Q: The target is a head-tail adaptor protein from Bacillales: MRQFRFAGVVRKYFRPYTLVRDNGGNYVKGKWVPNEPERVQRSGSIQPISASLRATEGGNYTETDRMLYTTATHTTGEVIEYLDVQYTVNESPERDYSDINQYLLRKVVANAPI

The starting binder is an antibody Fv: VH: QVQLTESGPGLVAPSQSLSITCTVSGFSLTDAAVHWVRQPPGKGLEWLVVIYASGNKYYNSALKSRLSISKDNSKSQVFLKMNSLQTDDTAMYYCARTGEEDYWGQGTTLTVSS VL: DIELTQSPATLSVTPGDSVSLSCRASQSISGFLHWYQQKSHESPRLLIKYATDLESGIPSRFSGSGSGTDFTLSINSVETEDFGMYFCQQSSSYPRTFGGGTKLEIK

Folding the sequences together gives this model.
């Protein structure tokens, strides 16, 4: 079962996205001034949360949540940018396929808790 | 209906400061990034700055020392400020929202002249 | 900063011709390349996003291709409303940058 090759089907829908990483900074006059973040290019499929999953999980998902399918590895709390929207990476509750990683993306909004 | 509308002073003397407002409707500034782009008469486009929904900002490095961006989410307004204006800052100034769909304002002309 | 070099600077064609416009990046930008059209006295209009994805409402005679450093906008059978300026823009790194543009004009 873990040898299922999902990647060949999903790669047809892969589009570029950016991993945005902290790149340090300095204090200037007592204020933290971050450096420009490091931007790492990645490829994946970013889709709305499926209707069946939203129906099954109730209030765990919002309209702005996305599911990322990628061969890249991410950790919870990383920021990615897709279509000028920034998201935080979360663990997916669904089991990913053997050759594709799956991550829940939560949209980054001003002053919103994660 | 997504709309962006720029408003600014029109004519400014050299060495003065510019303040331009982008008023948006049909979307929330907590949901989308807004860019500023300028175009000198008869010339190409120059990207200036972006402010993300989160408040994160990225500047054109050539203008970074003179440029600042801010927003007021509750008023649906994005503010561009530029100091030490020179005649070559004469341009059409656009605000734009990009992403899944692309929306541009009609632009506002700034003339820097004595 | 990533430079985008567009060629040719001017392209003179007759309506009905098919044309290709080139955009070359100074370093790899993967597929983070977008194409804009701008007609006289108008705001820029997005045609193609992420190298290949046609924007909603844009005629299917427009198409985009390329990845990495070499990108092409193709117009199959140019129509009279297609004359104007075409700019490529990269979103791979900041600052975002535009190419210098290609003017598409009637021959």
């Amino acid at each position: 079962m873990r040898q299922f090759r999902f990647a060949g089907v999903v790669r047809k829908y892969f589009r570029p996205y950016t991993l945005v990483r902290d790149n340090g900074g300095n204090y200037v006059k007592g204020k933290w001034v971050p450096n420009e973040p490091e931007r790492v290019q990645r490829s994946g499929s970013i889709q709305p949360i499926s209707a069946s999953l939203r129906a099954t999980e109730g209030g765990n998902y919002t309209e702005t949540d996305r599911m990322l399918y990628t061969t890249a590895t991410h950790t919870t709390g990383e920021v990615i940018e897709y279509l000028d929207v920034q998201y935080t990476v979360n663990e997916s509750p669904e089991r990913d396929y053997s050759d594709i990683n799956q991550y829940l993306l939560r949209k980054v909004v001003a002053n919103a808790p994660i | 209906q997504v709309q962006l509308t720029e408003s600014g002073p029109g004519l400014v003397a050299p060495s003065q400061s510019l303040s331009i407002t982008c008023t948006v409707s049909g979307f929330s500034l907590t949901d989308a990034a807004v860019h500023w782009v300028r175009q000198p008469p008869g010339k190409g486009l120059e990207w200036l700055v972006v402010i993300y929904a989160s408040g994160n900002k990225y500047y054109n490095s050539a203008l970074k020392s003179r440029l600042s961006i801010s927003k007021d989410n509750s008023k649906s307004q994005v503010f561009l400020k530029m100091n030490s204006l020179q005649t070559d800052d004469t341009a059409m100034y656009y605000c734009a929202r990009t992403g899944e769909e692309d929306y541009w304002g009609q632009g506002t002309t700034l003339t820097v002249s004595s | 900063d990533i430079e985008l070099t567009q060629s040719p600077a001017t392209l003179s064609v007759t309506p009905g011709d098919s044309v290709s416009l080139s955009c070359r990046a100074s370093q790899s930008i993967s597929g983070f390349l977008h194409w804009y059209q701008q007609k006289s006295h108008e705001s820029p209009r997005l045609l193609i996003k992420y190298a290949t994805d046609l924007e909603s409402g844009i005629p299917s005679r427009f198409s985009g291709s390329g990845s990495g450093t070499d990108f092409t906008l193709s117009i199959n059978s140019v129509e009279t409303e297609d004359f104007g300026m075409y700019f490529c823009q990269q979103s791979s790194s900041y600052p975002r940058t535009f190419g210098g543009g290609t003017k598409l004009e009637i021959k």

Where do they meet?

A: The site covers strands and loops of the target, combining acidic Glu81 and Asp84, nonpolar Pro16, Pro37 and Leu83, polar Gln41, and basic Arg15, Arg39, Arg66 and Lys107. All structures and outcomes here are computed, with no experiment behind them. Numbering runs sequentially along each chain; binder residues are marked VH or VL, and unmarked ones are the target's.

Q: Does VH threonine 30 to isoleucine make a better binder?

A: No, it is predicted to be no different. The threonine only grazes target Val109, and isoleucine finds no lasting partner. The parent, meaning the best design so far, stays.

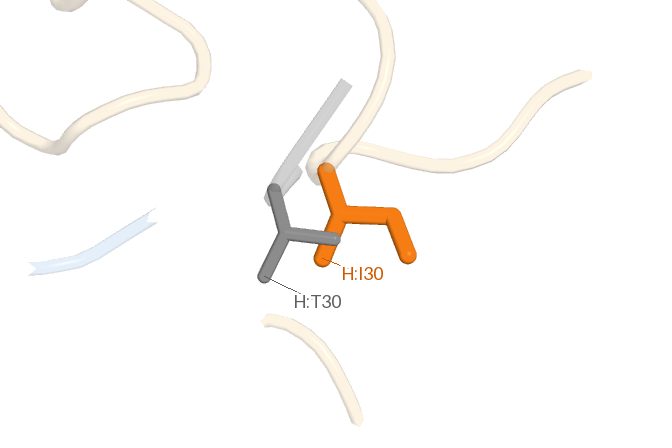
VH threonine 30 to isoleucine, with the old side chain gray and the new orange; target residues, blue in these close-ups, are too distant to appear here. Here and below, any dashes link polar atoms that lie close in one sampled model; the text goes by what most predictions agree on, which may be fewer bonds.

Q: Should VL arginine 96 to isoleucine go into affinity maturation?

A: No; it is predicted to undermine binding. This CDR-L3 arginine forms salt bridges with target Glu81 and Asp84, and the mutant cannot be placed reliably. A nonpolar side chain probably leaves those acids uncompensated.

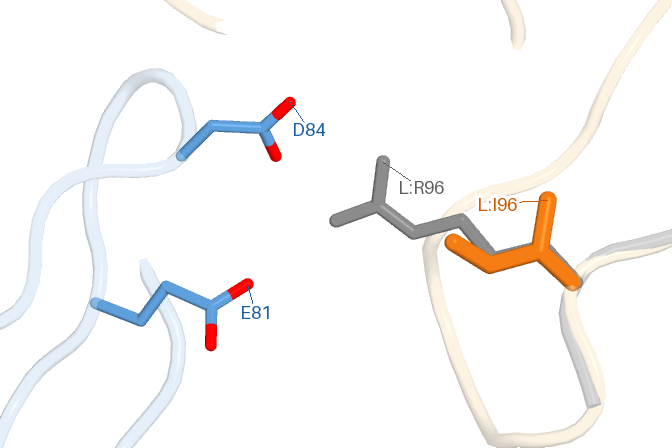
VL arginine 96 to isoleucine, laid onto the parent's pose beside target Glu81 and Asp84.

Q: Say we combine VH alanine 53 to serine with VL proline 95 to glutamine. Gain, loss or no real change?

A: A large predicted gain, making this the parent. VH Ser53 hydrogen-bonds to the target's Val108 backbone, replacing a backbone bond to Ala110, while VL Gln95 brushes Glu36. The VL Ser91 backbone now bonds to Arg39 and VL Tyr94 rests against Pro37, though VH Asn56 loses its bond to Gln86. Removing proline may let CDR-L3 settle closer, but neither edit can be credited alone.

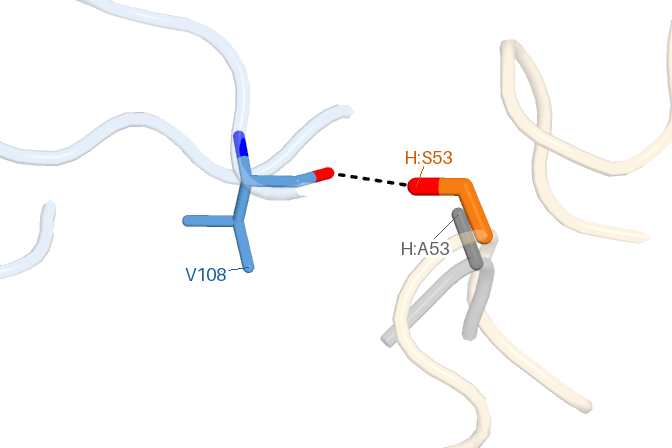
VH alanine 53 to serine, with target Val108.

Q: Are VH glycine 99 to isoleucine, VL serine 30 to leucine and VL glutamine 95 to lysine together expected to increase affinity?

A: No; a decrease is expected. VL Leu30 cannot keep serine's hydrogen bond to target Gln41, VH Ile99 finds no stable contact, and VL Lys95 merely skims Glu36. Bonds from VH Asp31, VH Thr98 and VL Tyr50 also disappear, suggesting that added bulk disturbs the wider fit.

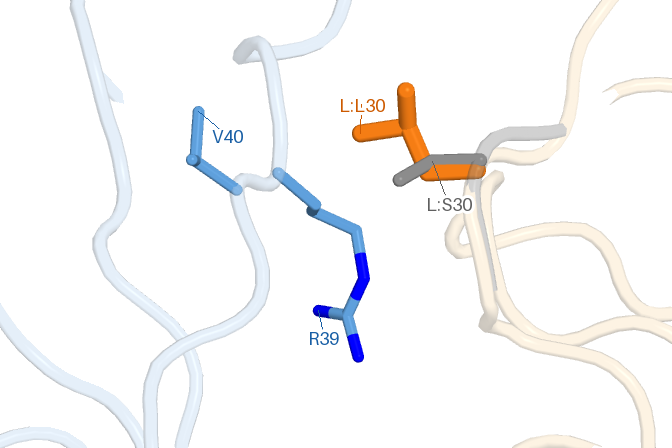
VL serine 30 to leucine near target Arg39 and Val40, with the parent laid onto the mutant's pose.

Q: Do VH aspartate 31 to glutamine and VH tyrosine 58 to phenylalanine improve the binder?

A: No, predicted binding is about the same. VH Gln31 gives up the salt bridge to target Lys107 but keeps the backbone bond, while VH Phe58 lies against Glu36 and Pro37. The extra packing may offset the lost charge pair.

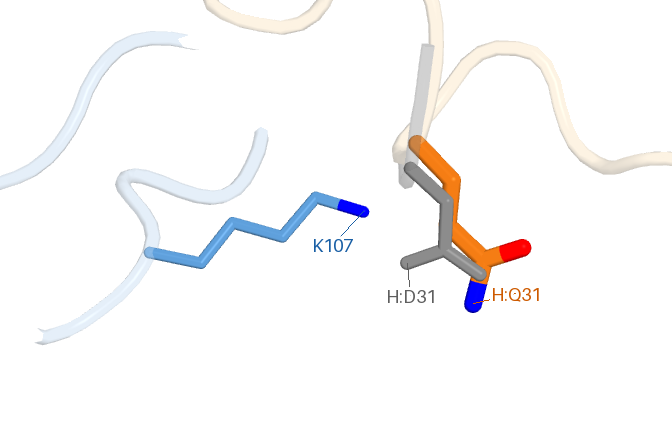
VH aspartate 31 to glutamine, with target Lys107.

Q: Should VL tyrosine 94 to tryptophan go into maturation?

A: Yes; it is predicted to boost binding and joins the parent. The larger ring keeps tyrosine's contacts with target Glu36, Pro37 and Arg39, reaches Val20 and hydrogen-bonds to the Pro37 backbone. Neighbouring VL Gln95 gains a bond to Glu36. Indole's broad face and NH donor seem to suit this patch.

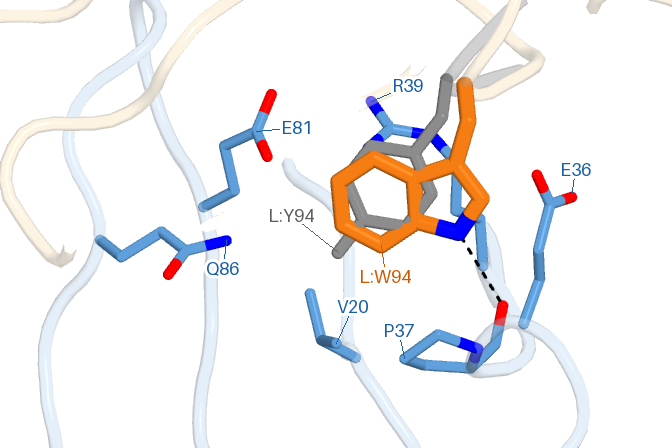
VL tyrosine 94 to tryptophan, with target Val20, Glu36, Pro37 and Arg39.

Q: Say we introduce VH tyrosine 52 to aspartate and VL aspartate 53 to tyrosine. What happens to binding?

A: A large predicted loss, with no dependable pose. In the parent, VH Tyr52 hydrogen-bonds to target Glu81 and packs against it and Gln86, while VL Asp53 pairs with Arg15. The edits remove that pairing and would put an acid beside Glu81; either could hurt.

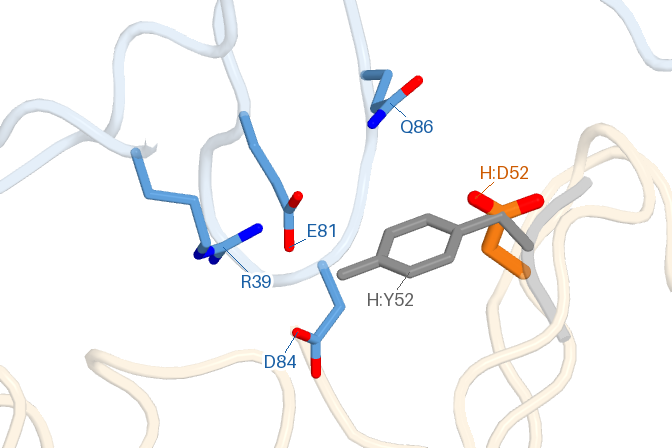
VH tyrosine 52 to aspartate, with target Arg39, Glu81, Asp84 and Gln86.

Q: Is VL phenylalanine 32 to histidine expected to raise affinity?

A: No; no real change is expected. Histidine covers target Pro16, Tyr17 and Gln41 as phenylalanine does and adds a hydrogen bond to Gln41. That bond may only repay the cost of taking a polar ring out of water.

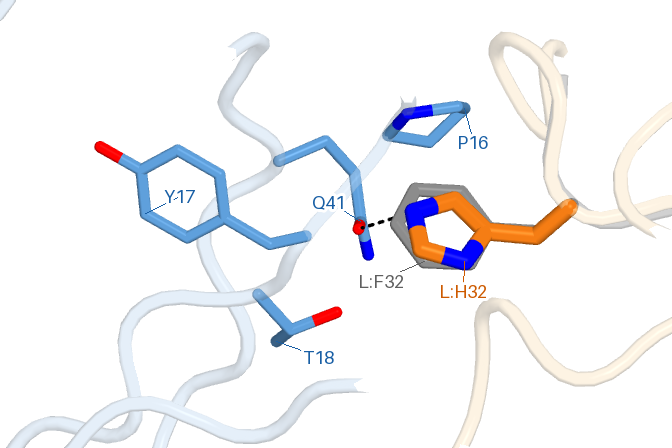
VL phenylalanine 32 to histidine, with target Pro16, Tyr17, Thr18 and Gln41.

Q: Do VH aspartate 31 to tyrosine, VH tyrosine 52 to aspartate and VL phenylalanine 32 to isoleucine make a better binder?

A: No, a far worse one is predicted, and its placement is uncertain. The edits remove the acid paired with target Lys107 and the rings against Glu81 and Pro16. VH Asp52 is again a suspect, though its effect is not isolated.

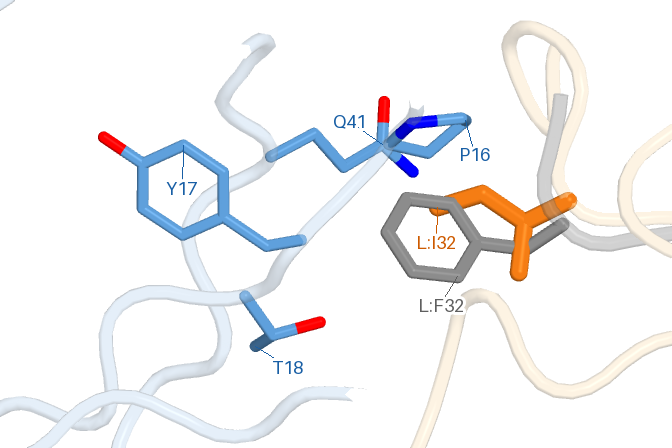
VL phenylalanine 32 to isoleucine, laid onto the parent's pose near target Pro16, Tyr17 and Gln41.

Q: Should VH tyrosine 52 to histidine, VH serine 53 to aspartate and VL serine 92 to arginine go forward?

A: No; they are predicted to undermine binding severely. The parent's VH Tyr52 bonds to target Glu81, VH Ser53 sits near Val108, and VL Ser92 bonds to Arg39 and Gln41. Arginine might crowd or repel Arg39, but without a trustworthy pose the cause stays open.

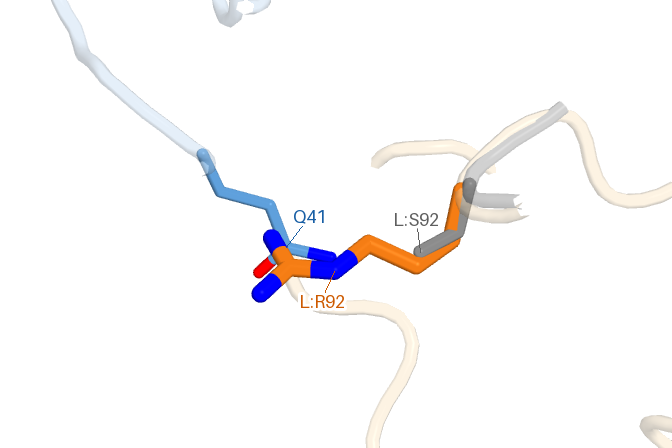
VL serine 92 to arginine, laid onto the parent's pose beside target Gln41.

Q: Say we change VL phenylalanine 32 to glycine. Gain, loss or neither?

A: A predicted loss. Packing against target Pro16, Tyr17 and Gln41 vanishes, as does the bond from VL Ser92 to Gln41. Since histidine is tolerated, covering this surface seems to matter more than having phenylalanine itself.

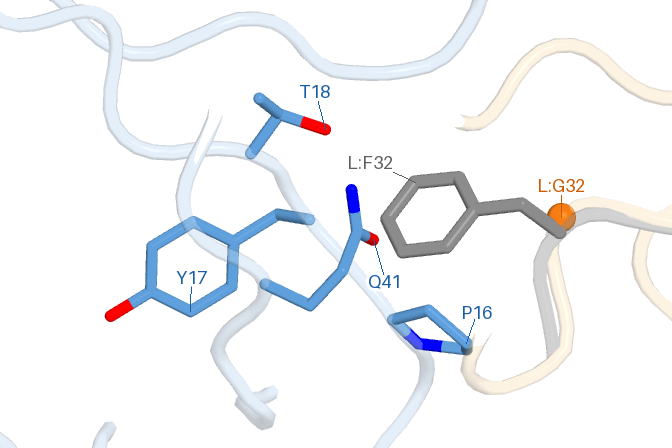
VL phenylalanine 32 to glycine, with target Pro16, Tyr17, Thr18 and Gln41.

Q: Are VL serine 30 to glycine, VL tryptophan 94 to arginine and VL glutamine 95 to threonine expected to increase affinity?

A: No; a decrease is expected. VL Arg94 gains a salt bridge to target Glu36 but abandons Val20 and Pro37. VL Thr95 loses the Glu36 hydrogen bond, and VL Gly30 hardly reaches Gln41. The new charge pair apparently cannot cover those losses.

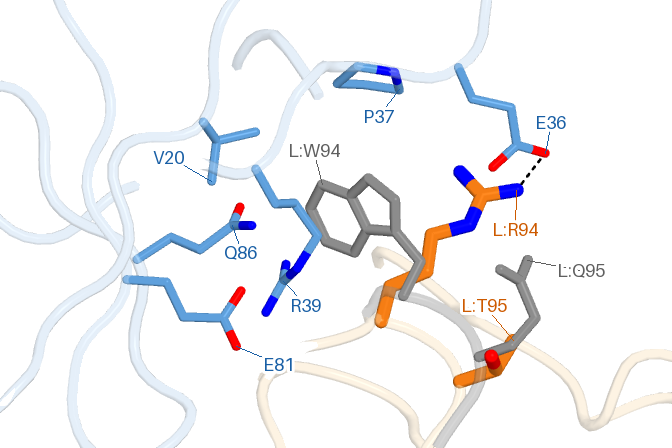
VL tryptophan 94 to arginine and VL glutamine 95 to threonine, with target Val20, Glu36, Pro37 and Arg39.

Q: Do VH glycine 99 to alanine, VL serine 30 to glycine and VL tyrosine 50 to phenylalanine improve the binder?

A: Yes, predicted binding improves, and this becomes the parent. VL Phe50 loses the hydrogen bond to the target's Leu83 backbone but packs against Tyr82 as well as Pro16 and Leu83. VH Ala99 lightly touches Leu83 and Val85, while VL Gly30 eases off Gln41. A better nonpolar fit is plausible, but the edits' shares are unknown.

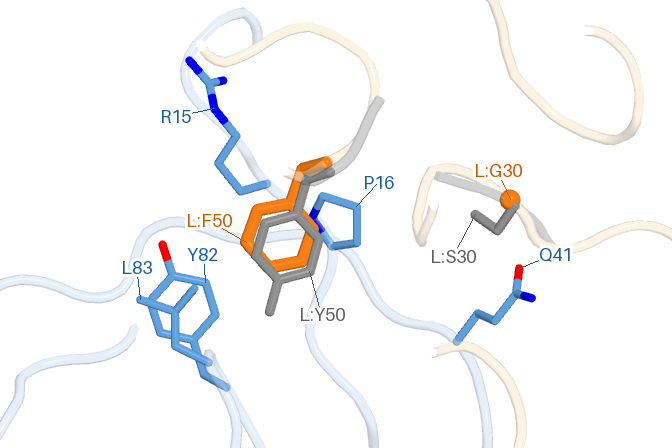
VL tyrosine 50 to phenylalanine and VL serine 30 to glycine, with target Pro16, Gln41, Tyr82 and Leu83.

Q: Should VH threonine 98 to arginine, VL phenylalanine 50 to tyrosine and VL serine 91 to aspartate go into maturation?

A: They are optional; predicted binding is about unchanged, and the parent stays. VH Arg98 turns a hydrogen bond with target Asp84 into a salt bridge, and VL Tyr50 regains its Leu83 bond. However, VL Asp91 brings negative charge near Glu81 and Asp84, and VL Gln95 loses its Glu36 bond. These effects may cancel.

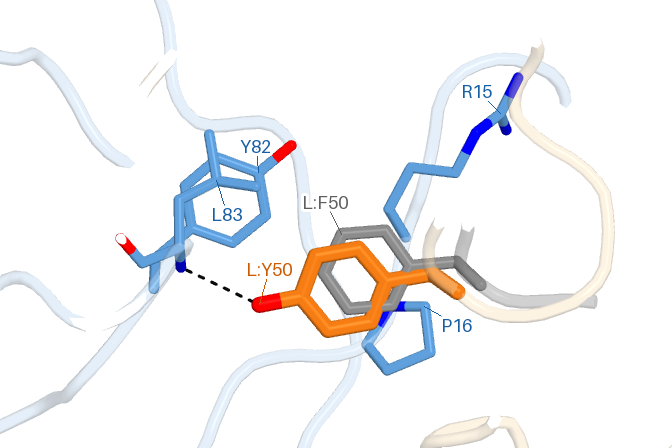
VL phenylalanine 50 to tyrosine, with target Arg15, Pro16, Tyr82 and Leu83.

Q: Is higher affinity expected from VH glutamate 100 to glutamine, again with VL phenylalanine 50 to tyrosine and VL serine 91 to aspartate?

A: No; lower affinity is expected. The VL edits behave as before, but VH Gln100 gives up the salt bridge to target Arg66 and loosens against Leu83. This time no new charge pair offsets the likely repulsion at VL Asp91.

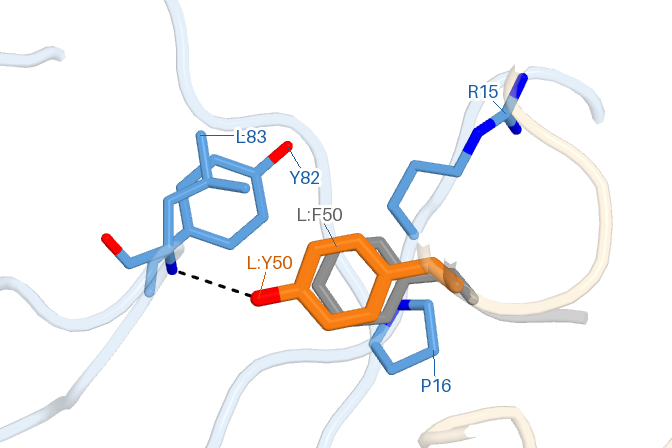
VL phenylalanine 50 to tyrosine in this mutant, beside target Arg15, Pro16, Tyr82 and Leu83.

Q: Say we pair VH alanine 33 to serine with VH serine 53 to alanine. Gain, loss or no change?

A: A predicted loss. VH Ser33 adds a hydrogen bond to target Asp84, and VH Ala53 gives up only a faint contact with Val108. The contacts do not explain this result.

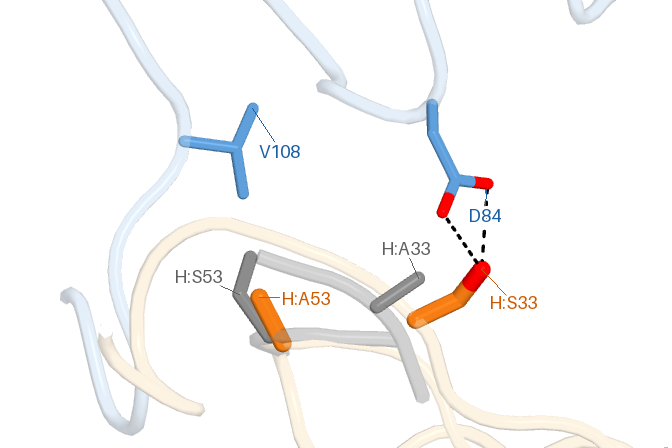
VH alanine 33 to serine and VH serine 53 to alanine, with target Asp84 and Val108.

Q: Are VH glutamate 100 to arginine, VL phenylalanine 32 to leucine and VL aspartate 53 to lysine expected to increase affinity?

A: No; little change is expected. Salt bridges to target Arg66 and Arg15 disappear, and VL Leu32 keeps Pro16 and Gln41 but not Tyr17 or Thr18. Target Gln41 bonds to the VL Gly31 backbone instead of VL Ser92. Why reversing those charges costs so little is unclear.

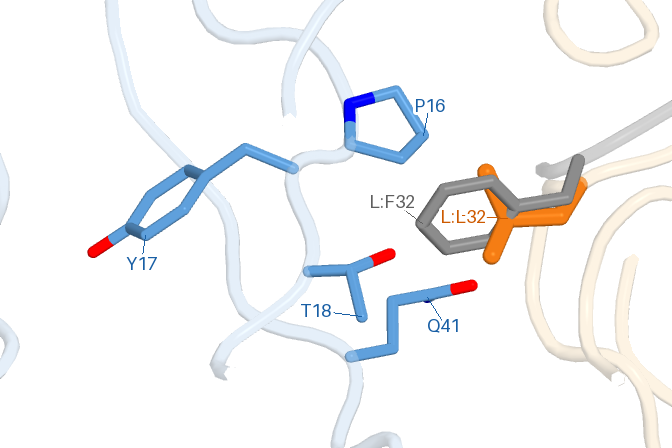
VL phenylalanine 32 to leucine, with target Pro16, Tyr17, Thr18 and Gln41.

Q: Which design is best overall?

A: The one carrying VH Ser53 and Ala99 with VL Gly30, Phe50, Trp94 and Gln95. Its interface is confidently modelled, and it is predicted to bind far better than the start.

Its sequence is: VH: QVQLTESGPGLVAPSQSLSITCTVSGFSLTDAAVHWVRQPPGKGLEWLVVIYSSGNKYYNSALKSRLSISKDNSKSQVFLKMNSLQTDDTAMYYCARTAEEDYWGQGTTLTVSS VL: DIELTQSPATLSVTPGDSVSLSCRASQSIGGFLHWYQQKSHESPRLLIKFATDLESGIPSRFSGSGSGTDFTLSINSVETEDFGMYFCQQSSSWQRTFGGGTKLEIK

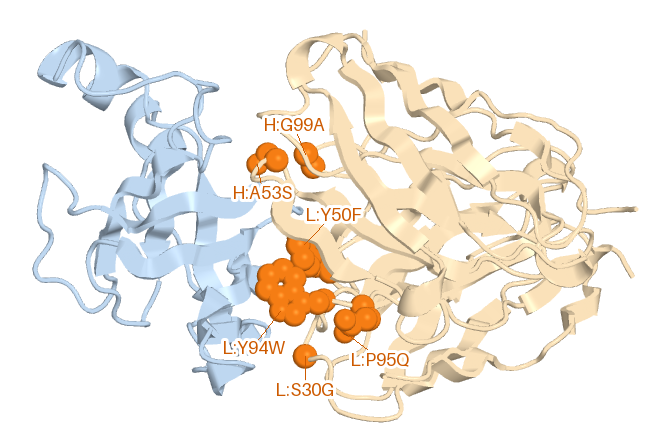
The final complex, with the target pale blue, the binder pale orange and side chains that differ from the start as orange spheres.

Q: What does this target want from a binder?

A: The predictions favor meeting target Glu81 and Asp84 with a positive charge at VL Arg96 and hydrogen-bonding partners at VH His35, Tyr52 and Thr98. Around these, they favor broad packing: VL Trp94 over target Val20 and Pro37, supported by VL Gln95 bonding to Glu36; an aromatic at VL position 50 against Tyr82 and Leu83; and a ring, or perhaps leucine, at VL position 32 over Pro16 and Gln41. Small, polar VL Ser91 and Ser92 supply bonds around target Arg39 and Gln41.

They disfavor isoleucine at VL position 96 and glycine at VL position 32. On evidence from combined edits only, they also argue against replacing VH Tyr52 or VL Trp94, or adding acids near target Glu81 and Asp84. The salt bridges to target Arg15, Arg66 and Lys107 appear more negotiable, and an extra hydrogen bond does not by itself promise better predicted binding.